This note follows a designed minibinder of 70 residues against a DUF374 domain-containing protein from an Elusimicrobiota bacterium; the target sequence used may be a single domain of that protein.

Target sequence: MTPGPVAAAAVPLSSRLLSLLIYLYMRLVYATVRLVTPPPPKEFPQSILVHWHHQLAYCICAHRGRRAAALVSRSSDGEFINGALRLLGYETVRGSSSKGAARALILLLRKAEEGFSLAMTPDGPKGPARKAQPGALYLAQKTGLPILPISCATAWRIVFNSWDRFNFPLPFSRAAIVYGEPLKVAPGDDLESAARELESRLDGACAEAERLLGAGR

Starting binder sequence: EEELDEDEEYVEIEYDYNEDTGNMTVTIKPSKGASFSSILFALFLAPLIAFSKSKTKVKAKIPIKFKKKN

The predicted pose of the binder on its target:
Amino acid sequence: MTPGPVAAAAVPLSSRLLSLLIYLYMRLVYATVRLVTPPPPKEFPQSILVHWHHQLAYCICAHRGRRAAALVSRSSDGEFINGALRLLGYETVRGSSSKGAARALILLLRKAEEGFSLAMTPDGPKGPARKAQPGALYLAQKTGLPILPISCATAWRIVFNSWDRFNFPLPFSRAAIVYGEPLKVAPGDDLESAARELESRLDGACAEAERLLGAGR
Amino acid sequence: EEELDEDEEYVEIEYDYNEDTGNMTVTIKPSKGASFSSILFALFLAPLIAFSKSKTKVKAKIPIKFKKKN
Repeated sequence: MTPGPVAAAAVPLSSRLLSLLIYLYMRLVYATVRLVTPPPPKEFPQSILVHWHHQLAYCICAHRGRRAAALVSRSSDGEFINGALRLLGYETVRGSSSKGAARALILLLRKAEEGFSLAMTPDGPKGPARKAQPGALYLAQKTGLPILPISCATAWRIVFNSWDRFNFPLPFSRAAIVYGEPLKVAPGDDLESAARELESRLDGACAEAERLLGAGR
Repeated sequence: EEELDEDEEYVEIEYDYNEDTGNMTVTIKPSKGASFSSILFALFLAPLIAFSKSKTKVKAKIPIKFKKKN
């Protein structure tokens, strides 16, 4: 007798309290990790920041404090993430590639016109894992902004047995932040081909991050 | 490996420590019957389990059973 989608989540904390707890935990992790790679630059050229969904927790904290707008699903999980992102200083746009996609993309285009970088997880919120949906490629094509592939990995992590095997970083861990080659999508480029290239660059960044952490130093 | 009754409330924690790199991964696998509070408790325990086992081994599965009141 499994309950319905949200009401059966048992006894969740209020969305605001959960967002605060996530934020505080992520700040603790960020303050205590030992980077084996250079820290993120304080400023990036305006770009579309993308990473796989399973690395969301560390990536959003590591890149906070920049002028960026993030796409957040309208689901109940999205409410918790939305609050945490806003506490980290991101602007947020609600919607996904499946629901309200056109409106969300229009709002993201407006944020880009205002000078914001954009932040997205191309395989979320529903997966399949490591399969890029076209929204980020469309935005790159329309805005002329490069896509910056990012991998943020920690050597000590909790992995949740979920569709994306979500990584929950542990504090005091070694960490690696790897940037892939920026990807531009020209007018007229095939978005499906660009999506496959983006997947390759994201997976490459993830593999390099794991390699750096596996060096054992 | 003992097969657990799927009707029981438990969370399985897998621990994987690589002695050569110092890398550690703790995988949380809730049972079908696991409650939200059991999952939260397992999240609290995972760092403690990782800390206690960090210097010796190797892969392990640790079922954490929760007694159901009824």

All structures, and all statements about better or worse binding, were computed from models of the interface; nothing was measured.

In the starting model, the binder met the target with two elements. Its second strand, from G22 to K29, lay beside the target strand that runs from W156 to F160. Backbone hydrogen bonds joined M24, V26 and I28 of the binder to A155, R157, V159 and N161 of the target. The side chains of M24, T25 and I28 rested on W156, on V159, and on I158 and F160, respectively. At the strand's near end, T21 touched G214, and both T21 and N23 hydrogen-bonded to R174. The binder's first helix covered the same target strand from another side: I39, L43 and A46 reached I158 and F160, while P47 met L170. The target surface was therefore largely hydrophobic, with polar and charged groups at its margin.

Each mutant below was built on the best design so far, called the parent.

**Trial 1: D20→S**

The D20→S mutant was predicted to keep the affinity of the parent, which was left unchanged. D20 sat in the loop before the second strand and had no lasting contact with the target, and neither did S20. The change removed a negative charge, but at a place where the target was probably too far away to respond.

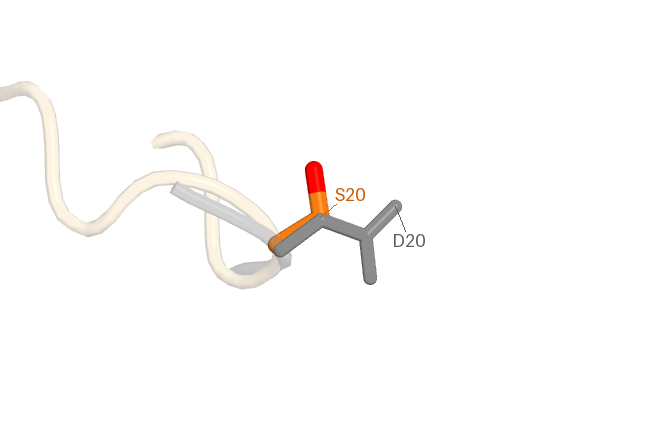
Close-up of D20→S, with the old side chain in gray and the new one in orange; no target residue, which would be blue, is close enough to be drawn. Each close-up shows one of several predicted models, with close polar atoms joined by dashes; only those that persist from model to model count as bonds in the text.

**Trial 2: I28→A**

What the I28→A change did to predicted binding, relative to the parent, was to reduce it, and I28 was retained. In the parent, I28 lay mid-strand against I158 and F160 of the target, and its backbone was paired with V159 and N161. The mutant gave no reliable placement of the two chains, so its own contacts cannot be described. Alanine's much smaller side chain probably left the two hydrophobic target residues poorly covered.

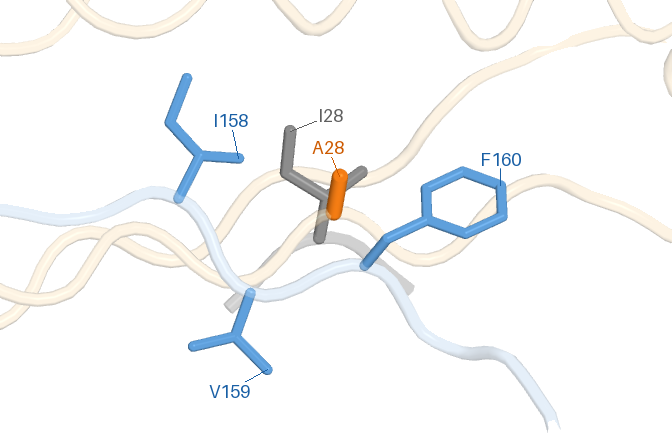
Close-up of I28→A beside target residues I158, V159 and F160.

**Trial 3: T25→I + F51→Y**

In the T25→I + F51→Y mutant, recognition of the target was predicted to be improved over the parent, and this design became the new parent. On the second strand, T25 had touched V159; I25 touched both V159 and R157. On the first helix, F51 had made no lasting contact, whereas Y51 met W156, L170 and P171 and hydrogen-bonded to the backbone of P171. L43 also gained a contact with F168. The larger hydrophobic residue and the added hydroxyl both plausibly helped, but the pair was tested together and the gain cannot be divided.

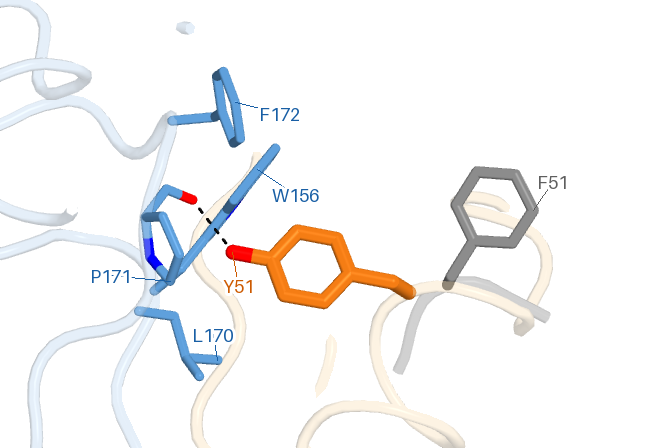
Close-up of F51→Y beside target residues W156, L170, P171 and F172.

**Trial 4: A46→I + A50→S**

The A46→I + A50→S mutant was predicted to lose affinity for the target, so neither change was kept. Both positions lie on the first helix. A46 touched I158 of the target, and I46 still did; A50 had only grazed L170, and S50 no longer reached it. Elsewhere, P30 and I39 lost contact with F160, and L43 with F168. One possible reading is that the bulkier I46 pushed the helix out of its earlier fit, though the serine was not tested separately.

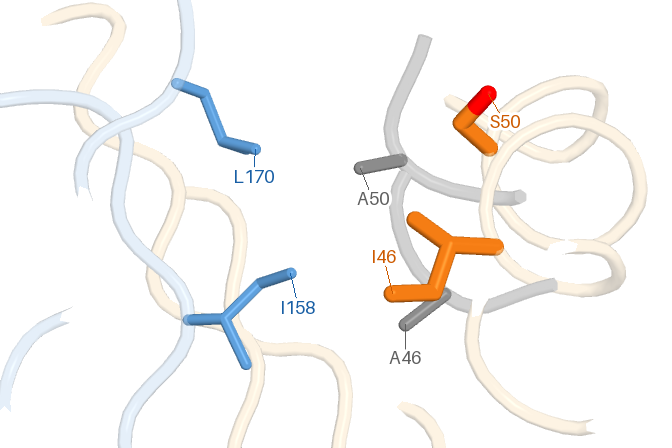
Close-up of A46→I and A50→S beside target residues I158 and L170.

**Trial 5: M24→R + I28→K + L43→F + K55→L**

What the M24→R + I28→K + L43→F + K55→L combination did to predicted binding, relative to the parent, was to reduce it greatly, and the parent stood. M24 had covered W156, I28 had covered I158 and F160, and L43 had touched F168; K55, in a loop, had made no lasting contact. No dependable arrangement of the complex emerged for the mutant. Two positive charges in place of hydrophobic side chains would be expected to suit this surface badly, but the four changes cannot be separated.

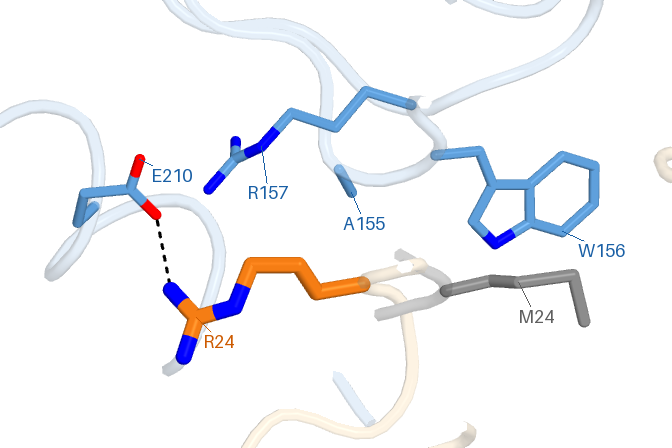
Close-up of M24→R beside target residues A155, W156, R157 and E210.

**Trial 6: I25→L**

In the I25→L mutant, recognition of the target was predicted to be poorer than in the parent, and I25 stayed. I25 had touched R157 and V159 of the target; L25 kept R157 but lost V159. L43 gained I158 and F160, while P30, P47 and Y51 lost contacts with F160, I158 and L170. Leucine is as large and as hydrophobic as isoleucine, so the difference probably lies in shape: isoleucine branches next to the backbone and leucine does not.

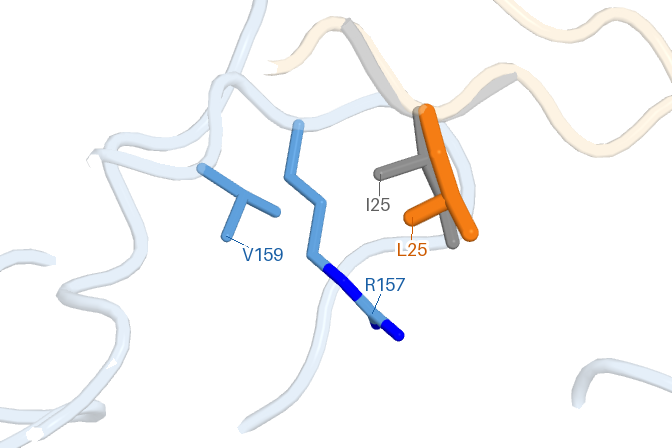
Close-up of I25→L beside target residues R157 and V159.

**Trial 7: N23→W**

The N23→W mutant was predicted to lose affinity for the target, and the parent was unchanged. N23, near the start of the second strand, had touched A155 and hydrogen-bonded to R174. W23 kept A155 and added E210 and L213, but the bond to R174 was gone. On the helix side, L43 gained I158 and F160, while Y51 lost L170. Extra contact area did not pay here, perhaps because so large a side chain disturbed the fit around it.

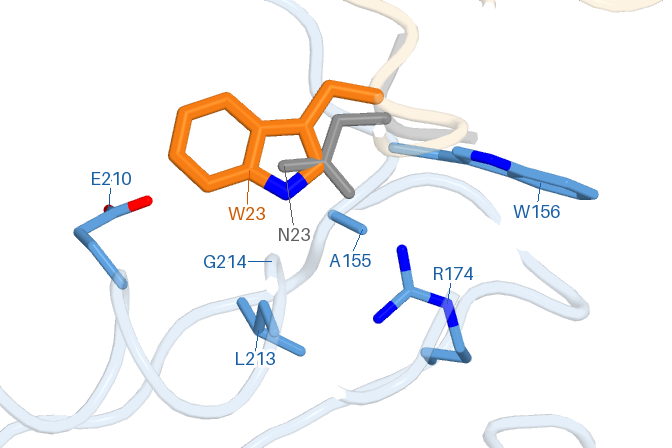
Close-up of N23→W beside target residues A155, W156, R174, E210, L213 and G214.

**Trial 8: M24→P**

What the M24→P change did to predicted binding, relative to the parent, was to reduce it severely, and M24 was kept. M24 had paired through its backbone with A155 and R157 of the target while its side chain covered W156. The mutant yielded no trustworthy complex. Proline lacks the backbone N–H that other residues have, so it probably could not maintain the full strand pairing.

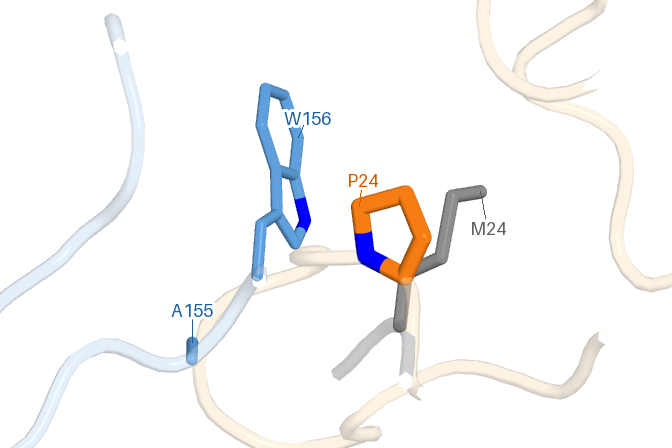
Close-up of M24→P, laid onto the earlier design's pose, beside target residues A155 and W156.

**Trial 9: M24→Q + K55→V**

In the M24→Q + K55→V mutant, recognition of the target was predicted to be poorer than in the parent, which was not replaced. Q24 kept every contact listed for M24: the backbone bonds to A155 and R157, and the side chain against W156. Position 55 had no lasting contact before or after. The contacts therefore do not explain the loss. A polar side chain against W156 may be less favorable than methionine, but that is only an inference.

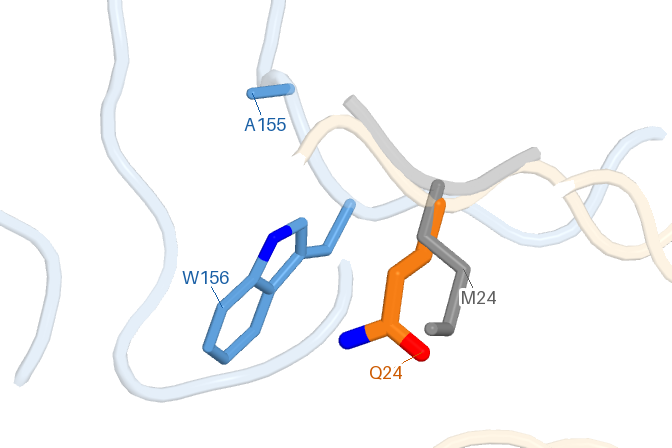
Close-up of M24→Q beside target residues A155 and W156.

**Trial 10: M24→Y + Y51→I**

The M24→Y + Y51→I mutant was predicted to lose much of its affinity for the target, and neither change was adopted. M24 had covered W156 from the strand; Y51 had met W156, L170 and P171 from the helix and hydrogen-bonded to the backbone of P171. The mutant's placement on the target could not be trusted. Isoleucine has no hydroxyl with which to replace the bond to P171, which may have contributed, but the share of each change is unknown.

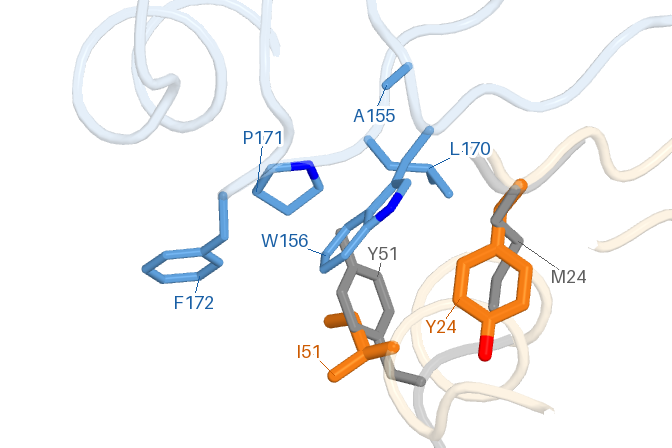
Close-up of M24→Y and Y51→I beside target residues A155, W156, L170, P171 and F172.

**Trial 11: I25→A + I39→V + L43→N + K55→Q**

What the I25→A + I39→V + L43→N + K55→Q combination did to predicted binding, relative to the parent, was to reduce it by a large margin, and the parent was retained. I25 had touched R157 and V159, I39 had touched F160, and L43 had touched F168; K55 had stood clear of the target. The model gave no firm pose. Three hydrophobic contact residues became smaller or polar together, which probably weakened the hydrophobic interface, although no single change can be blamed.

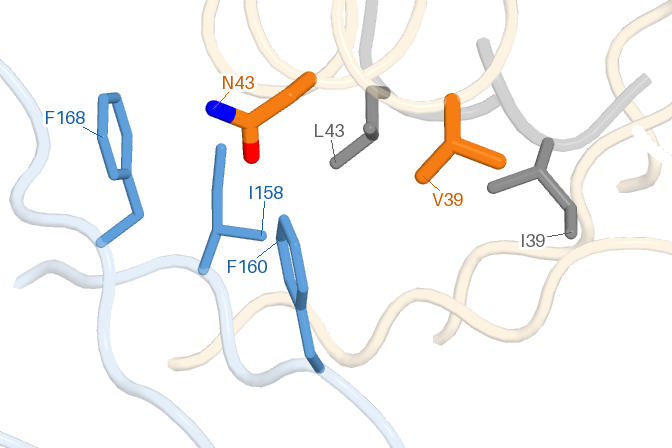
Close-up of L43→N and I39→V beside target residues I158, F160 and F168.

**Trial 12: G22→Y + V26→M**

In the G22→Y + V26→M mutant, recognition of the target was predicted to be far poorer than in the parent, and both changes were dropped. Y22 kept the backbone bond to W156 and added R217; M26 kept its backbone pairing with R157 and V159 and added I158 and L170. Meanwhile, P30 and I39 lost F160, and L43 exchanged F168 for I158 and F160. The two larger side chains may have forced this rearrangement, but their effects were not separated.

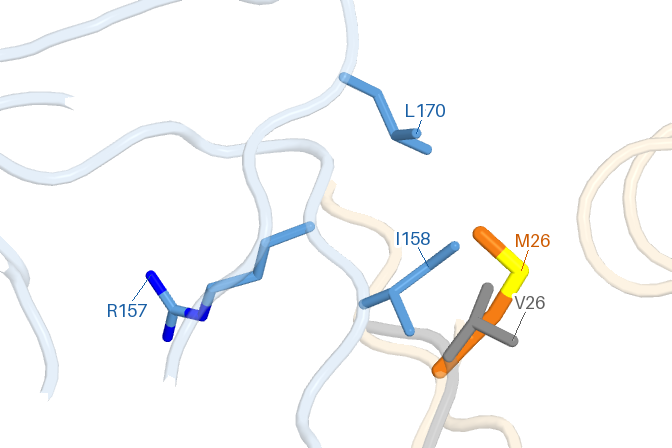
Close-up of V26→M beside target residues R157, I158 and L170.

**Trial 13: P47→H**

The P47→H mutant was predicted to gain affinity for the target, and it became the new parent. P47, on the first helix, had touched only I158. H47 touched I158, Y25, F168 and L170 and formed a hydrogen bond with Y25. L43 gained I158 and F160, and A50 gained W156, while P30 lost F160. Histidine is both aromatic and polar, which plausibly suits a pocket edge offering aromatic rings and a hydroxyl.

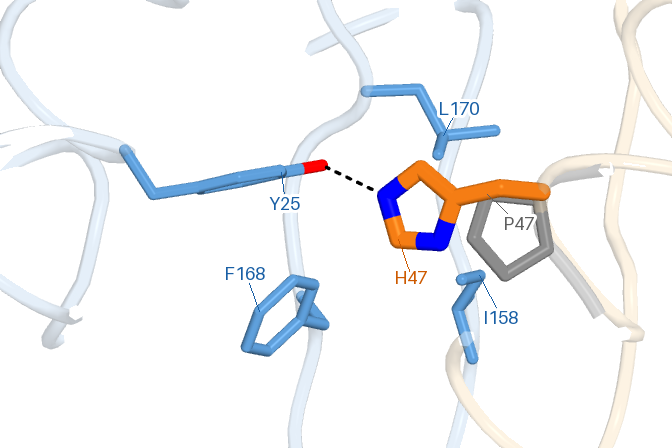
Close-up of P47→H beside target residues Y25, I158, F168 and L170.

**Trial 14: N23→I + V26→I + I28→L + I62→F**

What the N23→I + V26→I + I28→L + I62→F combination did to predicted binding, relative to the parent, was to improve it, and all four changes were carried forward. I23 kept A155 and gained L213, but lost the bond to R174. I26 and L28 kept the contacts of the residues they replaced, and position 62, on the third strand, touched nothing before or after. A50 lost W156. Hydrophobic I23 against L213 is a plausible contributor, but the gain belongs to the set.

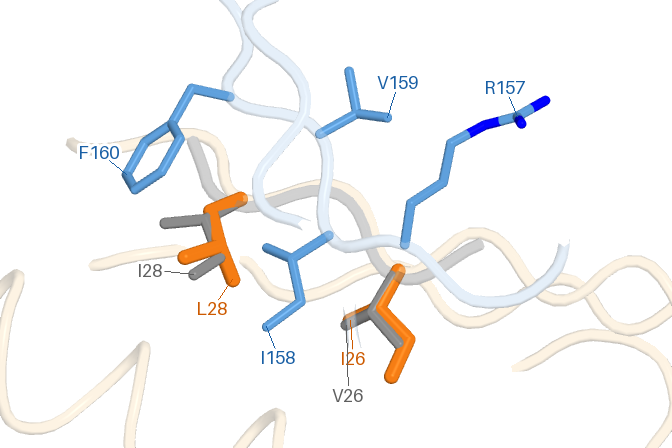
Close-up of I28→L and V26→I beside target residues R157, I158, V159 and F160.

**Trial 15: I23→W + L28→V**

In the I23→W + L28→V mutant, recognition of the target was predicted to be poorer than in the parent, which remained in place. W23 kept A155 and L213 and added E210. V28 kept I158, F160 and the backbone bonds to V159 and N161. However, T21 lost G214 and I25 lost R157. The size of tryptophan may have disturbed these neighbors, though the smaller V28 could also have played a part.

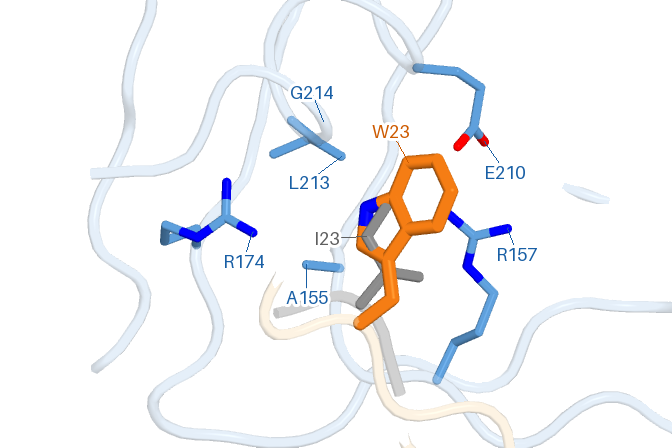
Close-up of I23→W beside target residues A155, R157, R174, E210, L213 and G214.

**Trial 16: L48→I + V58→G**

The L48→I + V58→G mutant was predicted to keep the affinity of the parent, and the parent was not changed. L48, on the first helix, and V58, in a loop, had no lasting contact with the target, and their replacements had none either. K55 gained a contact with W156, without a visible benefit. Distance from the target probably explains the small effect.

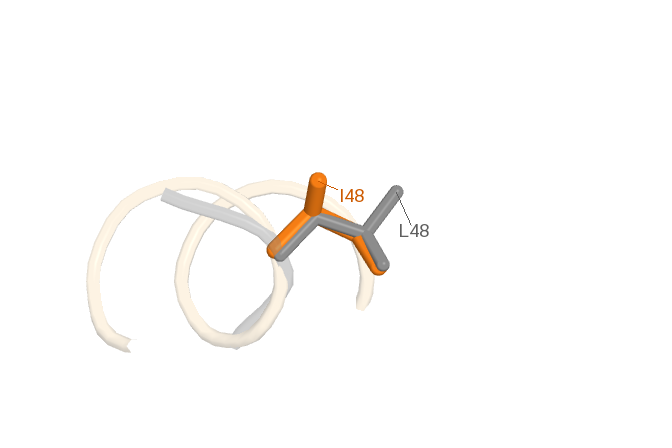
Close-up of L48→I; no target residue is close enough to be drawn.

**Trial 17: T56→K + I64→F**

What the T56→K + I64→F combination did to predicted binding, relative to the parent, was essentially nothing, and the parent stood. Position 56 is in a loop and position 64 on the third strand; neither touched the target before or after. The added positive charge and the added aromatic ring were probably too remote to matter.

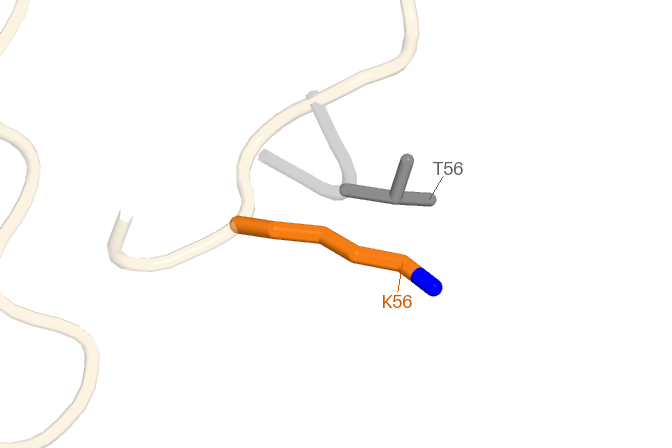
Close-up of T56→K; no target residue is close enough to be drawn.

**The best design**

The best design was the parent set in trial 14. It carried T25→I, F51→Y, P47→H, N23→I, V26→I, I28→L and I62→F, and was predicted to bind far better than the starting design, with a confidently modelled interface.

Final binder sequence: EEELDEDEEYVEIEYDYNEDTGIMIITLKPSKGASFSSILFALFLAHLIAYSKSKTKVKAKFPIKFKKKN

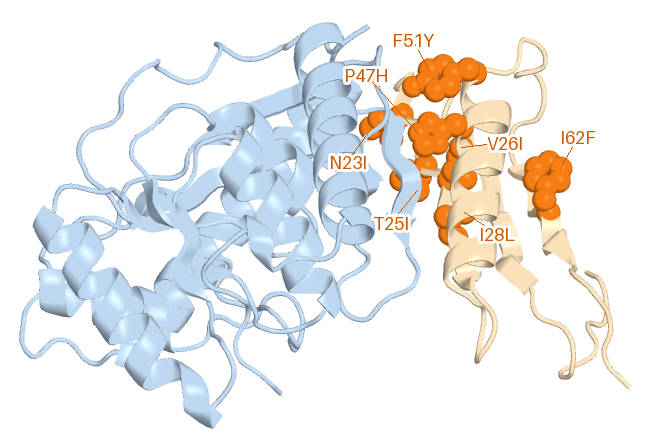
The whole final complex, with the target in pale blue, the binder in pale orange, and the side chains that differ from the start as orange spheres.

**What this target wants from a binder**

The predictions favor a binder strand that pairs with the target strand from W156 to F160, backed by a helix that covers I158, F160, F168 and L170.

On the strand, position 24 needs an unbroken backbone and appears to prefer methionine over W156. Proline alone was strongly disfavored, and arginine, glutamine and tyrosine each came with losses, though always alongside other changes. Position 25 favors isoleucine; leucine alone was worse. Position 28 needs a hydrophobic side chain of good size: alanine alone was worse, while leucine was carried forward as part of a set. Position 23 accepted isoleucine in that same set, whereas tryptophan fared worse both alone and in combination, despite its additional contacts.

On the helix, histidine at position 47 has the clearest support, because it was tested alone and gained contacts with Y25, F168 and L170. Tyrosine at position 51 is favored with more doubt: it arrived with T25→I, and its loss was tested only beside a change at position 24. Leucine at position 43 and a small residue at position 46 also look sensible, but their replacements were never tested singly.

The predictions advise against charge or polarity on the hydrophobic center, proline in the paired strand, and bulk added merely to collect contacts. Changes at positions away from the target, such as 20, 48, 56, 58 and 64, made little predicted difference.